User: An arginine stands among the helical residues of this site, near an exposed alanine and valine. The target is a DUF4351 domain-containing protein from a Chloroflexota bacterium, and the binder is a nanobody.

Target: MDEMLRNTPAYQKILKEGRAEGLEEGLEKGLEKGLEVGRQETLQRELQRQREALLDVIRARFPKIVRQAKKQVASIEDTSILLHLIIKMTTVPTAEEATQLLLDANEDEEQS

Starting binder: EVQLVESGGGLVQAGGSLRLSCVASGITLSNGFMAWYRQPPGNERDWVATIISRGTFYADSVKGRFTVSRDNAKNTLYLQMNSLEPEDTATYYCWDIINRIWGQGTLVTVSS

How do they meet?

Expert: Numbering sequentially along each chain, binder Phe33, Trp47, Ile52 and Phe57 lie against the target's helices, while CDR3 meets that arginine, Arg61. All structures here are predicted, and the binding outcomes are computed from them rather than measured.

User: Binder Arg100, in CDR3, sits near target Arg61 and hydrogen-bonds to the target's Pro93 backbone. How would you describe the impact of Arg100 to Tyr?

Expert: Positive, most likely, and it is kept. Tyrosine contacts target Arg61, Thr91, Val92 and Pro93 and hydrogen-bonds to the Thr91 backbone. Replacing charge repulsion with packing probably helps.

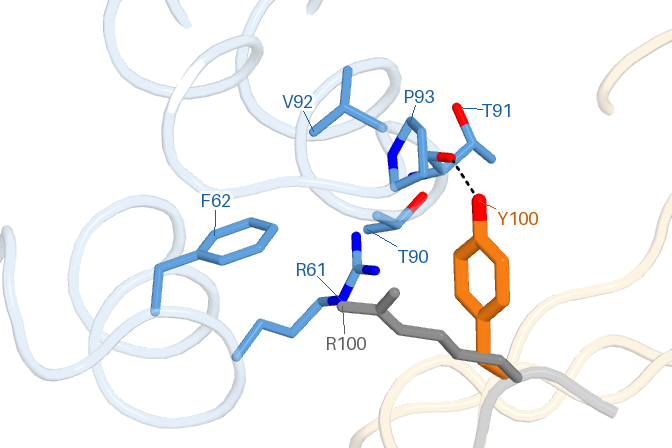
Arg100 to Tyr, old side chain gray and new orange, with target Arg61 and Thr90 through Pro93 in blue. These views use one predicted model apiece and draw its polar contacts as dashes; the discussion ignores those that don't recur across predictions.

User: Binder Phe33, in CDR1, covers target Asp56, Val57 and Ala60. Would Phe33 to Arg be expected to raise or lower binding?

Expert: Lower it sharply, most likely. The mutant has no reliable predicted pose, perhaps because a charged chain suits this largely nonpolar patch poorly.

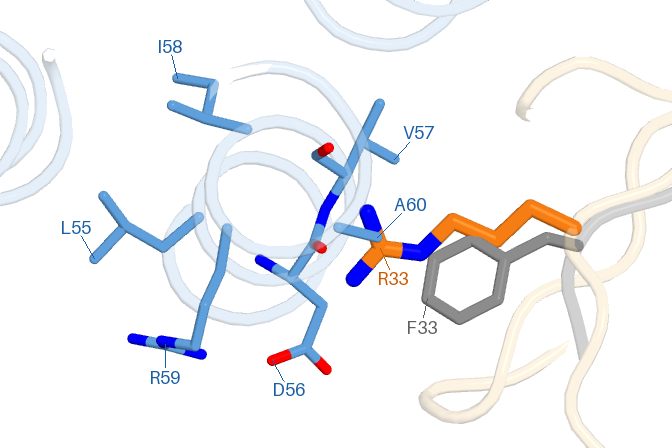
Phe33 to Arg, overlaid on the earlier pose, with target Asp56, Val57 and Ala60.

User: Binder Ile98, in CDR3, touches target Ala60. What happens to modelled affinity with Ile98 to Met?

Expert: Predicted affinity falls steeply. Methionine still touches that alanine, so the contacts don't explain the drop.

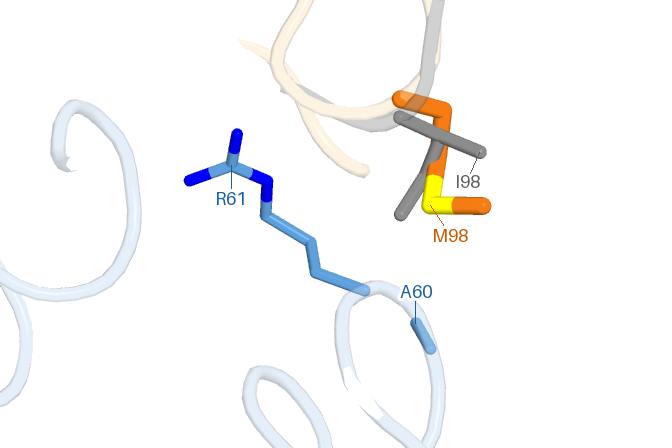
Ile98 to Met, with target Ala60 and Arg61.

User: Binder Ile52, in CDR2, rests on target Ala53 and Val57. Does Ile52 to Met help, hurt or do neither?

Expert: It is predicted to hurt. Both contacts persist, but binder Ser53 loses its hydrogen bond to target Asp56. A compact, branched side chain may fit better.

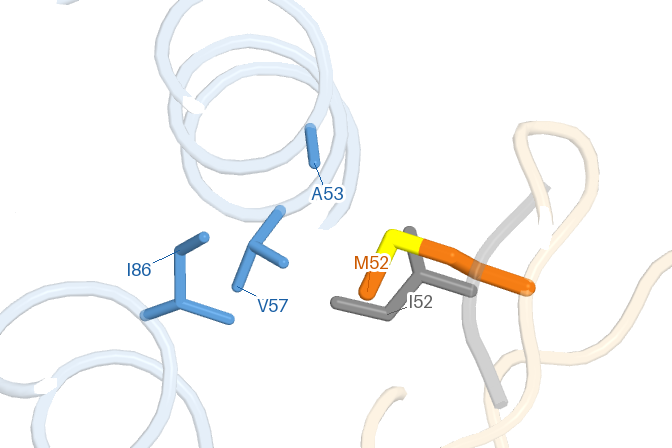
Ile52 to Met, with target Ala53, Val57 and Ile86.

User: Binder Ile98 touches target Ala60, and binder Tyr100 spans target Arg61 and Thr91 through Pro93. What is the impact of Ile98 to Leu with Tyr100 to Gln?

Expert: Likely positive, and both carry forward. Leucine keeps the alanine contact, while glutamine lies against target Arg61 and hydrogen-bonds to it and the Thr90 backbone. Those bonds may help, but neither substitution can be credited alone.

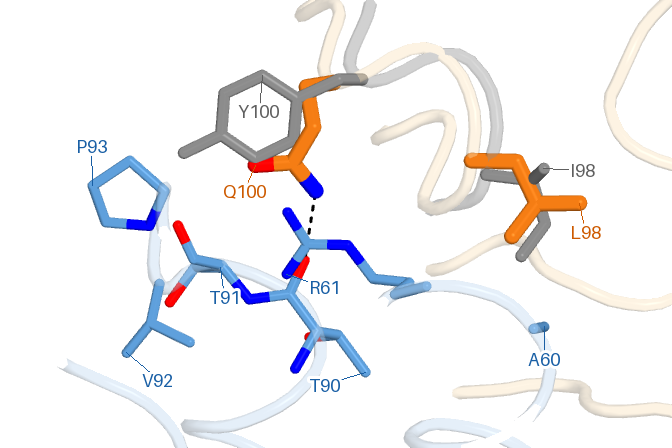
Ile98 to Leu and Tyr100 to Gln, with target Ala60, Arg61 and Thr90.

User: Given those hydrogen bonds, would binder Gln100 to Ser be expected to raise or lower binding relative to the best design so far?

Expert: Lower it greatly, most likely. Serine only grazes target Arg61 and seems too short to bridge to Thr90.

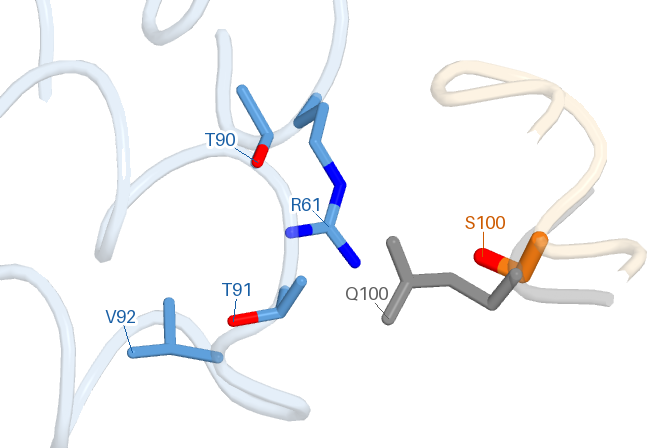
Gln100 to Ser, with target Arg61 and Thr90.

User: Binder Phe33 still covers target Asp56, Val57 and Ala60. What does Phe33 to Trp do to computed affinity?

Expert: Predicted affinity holds steady, so phenylalanine stays. Tryptophan covers the same residues, suggesting either aromatic ring serves, although several other contacts shift or disappear.

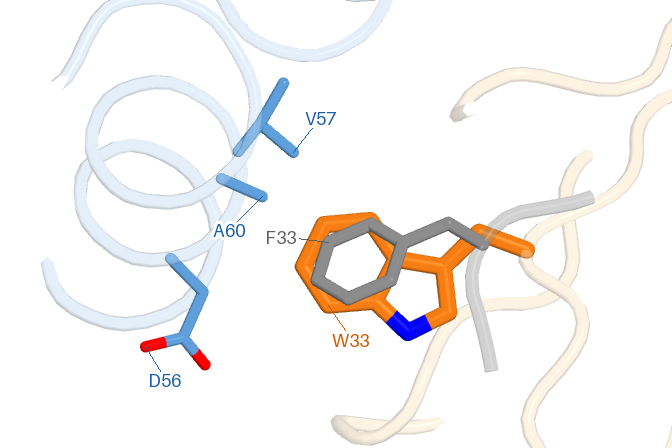
Phe33 to Trp, with target Asp56, Val57 and Ala60.

User: Binder Gly55, in CDR2, has no consistent target contact. How do you rate Gly55 to Asn?

Expert: It helps in the predictions and is kept. Asparagine meets target Arg49, and binder Phe57 gains target Gln50. This packing may outweigh the losses: target Asp56 loses its hydrogen bond with binder Ser53 and salt bridge with binder Arg54, and binder Ile97 leaves target Arg61.

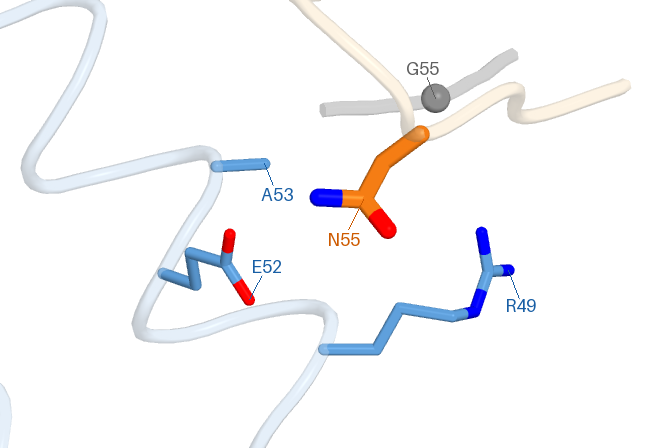
Gly55 to Asn, with target Arg49, Glu52 and Ala53.

User: Binder Ser53 now only brushes target Asp56. What is the impact of Ser53 to Val?

Expert: Negligible, most likely, so serine stays. Valine sits against the aspartate, but a nonpolar group probably gains little beside a carboxylate.

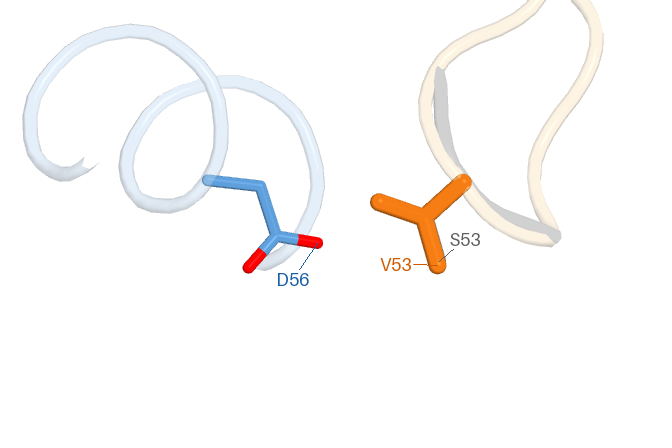
Ser53 to Val, with target Asp56.

User: Binder Phe57, in CDR2, contacts target Arg49, Gln50, Ala53, Leu83 and Ile86. Binder Ile97, in CDR3, touches target Thr90. Is Phe57 to Leu with Ile97 to Val predicted to raise or lower binding?

Expert: Lower it, most likely. Leucine retains only target Leu83 and Ile86, valine touches target Arg61 and Thr90, and binder Asn55 shifts from target Arg49 to Ala53. Losing the ring's reach is a plausible cause, though not isolated.

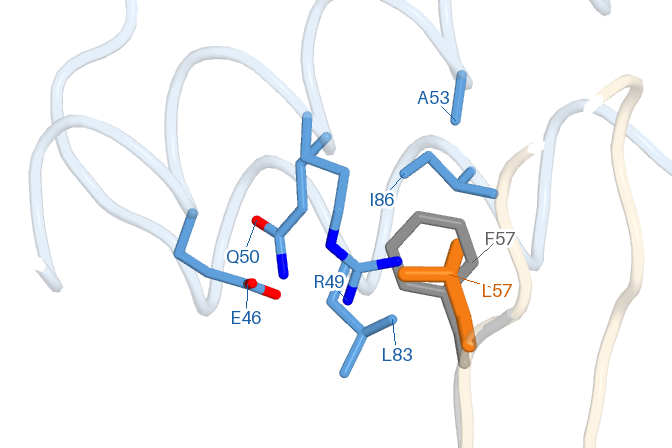
Phe57 to Leu, with target Arg49, Gln50, Ala53, Leu83 and Ile86.

User: In CDR2, binder Arg54 forms a salt bridge with target Glu52, and binder Thr56's backbone hydrogen-bonds to target Arg49. What happens with Arg54 to Gln plus Thr56 to Lys?

Expert: Modelled affinity holds steady, and neither is kept. The backbone bond survives and the bridge disappears, perhaps offset as binder Ser53 regains its bond to target Asp56 and binder Leu98 settles against target Ala60.

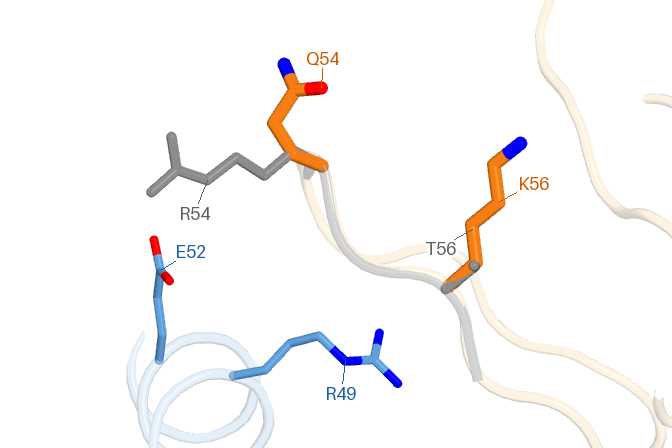
Arg54 to Gln and Thr56 to Lys, with target Arg49 and Glu52.

User: How do you rate binder Thr56 to Lys alone, at that same backbone contact?

Expert: Neutral in the predictions, so threonine stays. The bond to target Arg49 persists, presumably because it needs no particular side chain.

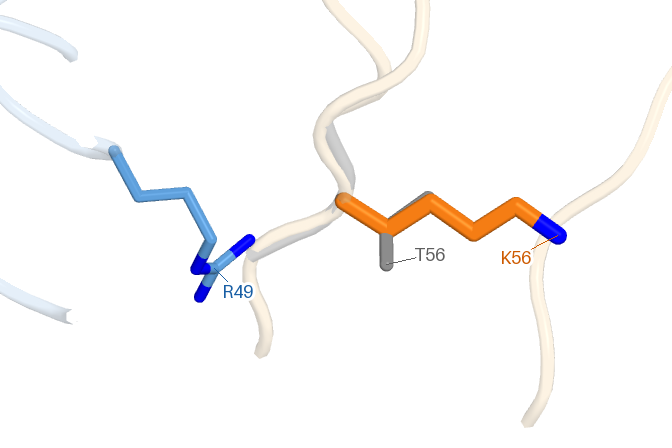
Thr56 to Lys, with target Arg49.

User: Binder Ile52 rests on target Ala53 and Val57, and binder Ile97 on target Thr90. What is the impact of Ile52 to Val with Ile97 to Thr?

Expert: Likely negligible, and neither is adopted. Those contacts remain, threonine adds target Arg61, and binder Ser53 bonds to target Asp56. Both replacements branch near the backbone like isoleucine, which may preserve the fit.

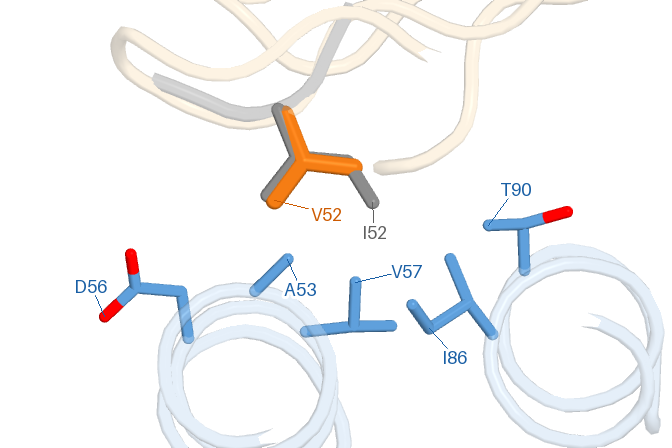
Ile52 to Val, with target Ala53 and Val57.

User: Binder Asn55 leans on target Arg49. Would Asn55 to Ser be expected to raise or lower binding?

Expert: Neither, most likely, so asparagine stays. Serine scarcely reaches that arginine, but a restored bond from binder Ser53 to target Asp56 may compensate.

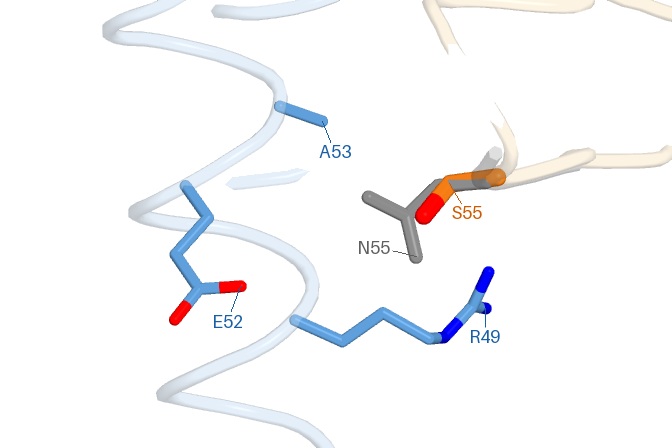
Asn55 to Ser, with target Arg49, Glu52 and Ala53.

User: Binder Phe57 reaches from target Arg49 across to Ile86, while binder Leu98 now just skims target Ala60 and Arg61. What happens with Phe57 to Leu plus Leu98 to Ala?

Expert: Predicted affinity falls. Binder Leu57 again holds only target Leu83 and Ile86, alanine makes no lasting contact, and binder Arg54 loses its salt bridge. Both mutants lacking this ring fare worse, which implicates its loss without proving it.

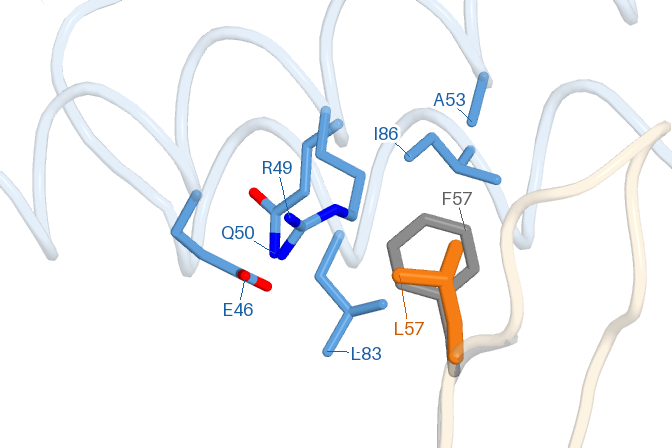
Phe57 to Leu, with target Arg49, Gln50, Ala53, Leu83 and Ile86.

User: Binder Ile97 touches target Thr90. How do you rate Ile97 to Asn?

Expert: It is predicted to hurt badly. Asparagine touches target Arg61 and Thr90, but binder Trp95 loses its hydrogen bond to that threonine's backbone. Isoleucine's branched shape may help position CDR3.

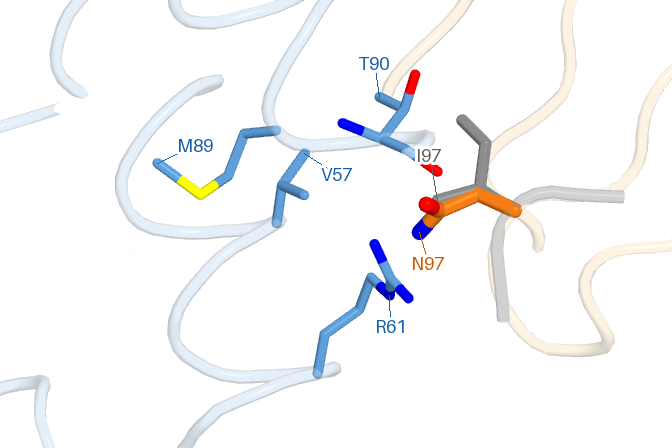
Ile97 to Asn, with target Val57, Arg61 and Thr90.

User: Binder Thr56 bonds through its backbone to target Arg49. What is the impact of Thr56 to Asp?

Expert: Negligible, most likely, and it is not kept. Aspartate retains the bond and adds a salt bridge to that arginine, whose benefit may be cancelled by the cost of shedding water.

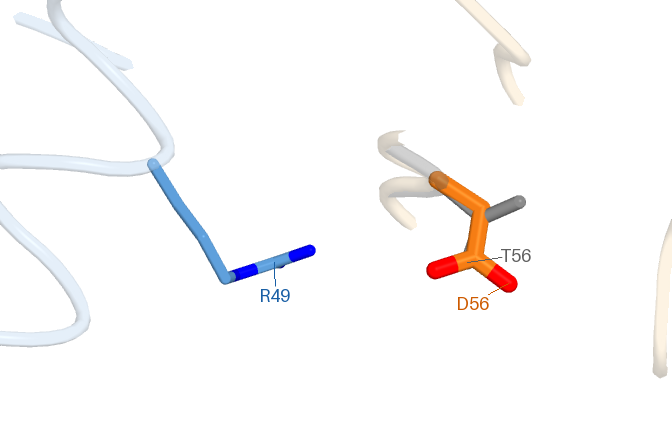
Thr56 to Asp, with target Arg49.

User: Which design comes out best overall?

Expert: The one carrying Gly55 to Asn, Ile98 to Leu and Arg100 to Gln. It is predicted to bind far better than the start, with a confidently modelled interface.

Final binder: EVQLVESGGGLVQAGGSLRLSCVASGITLSNGFMAWYRQPPGNERDWVATIISRNTFYADSVKGRFTVSRDNAKNTLYLQMNSLEPEDTATYYCWDILNQIWGQGTLVTVSS

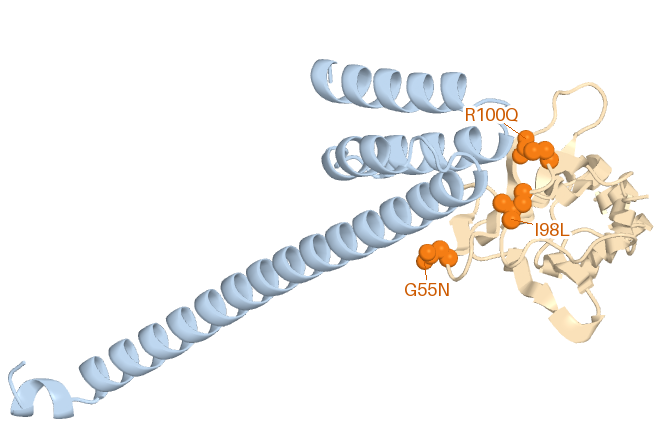
The final complex, target pale blue and binder pale orange, with side chains that differ from the start as orange spheres.

User: What does this target want from a binder?

Expert: The predictions favor an aromatic ring at binder position 33 over target Val57 and Ala60, a compact branched residue at binder 52, and phenylalanine at binder 57 reaching from target Arg49 to Ile86. Framework Trp47, never varied, covers target Leu83 and Ile87.

In CDR3, they favor Gln100, neutral and long enough to link target Arg61 with the Thr90 backbone, alongside binder Leu98, an isoleucine-like shape at 97 and the unvaried Trp95. In CDR2, asparagine or serine suits position 55, while 53 and 56 tolerate the substitutions tried.

They argue against arginine at binder 33, methionine at 52 or 98, asparagine at 97, serine at 100 and probably leucine at 57.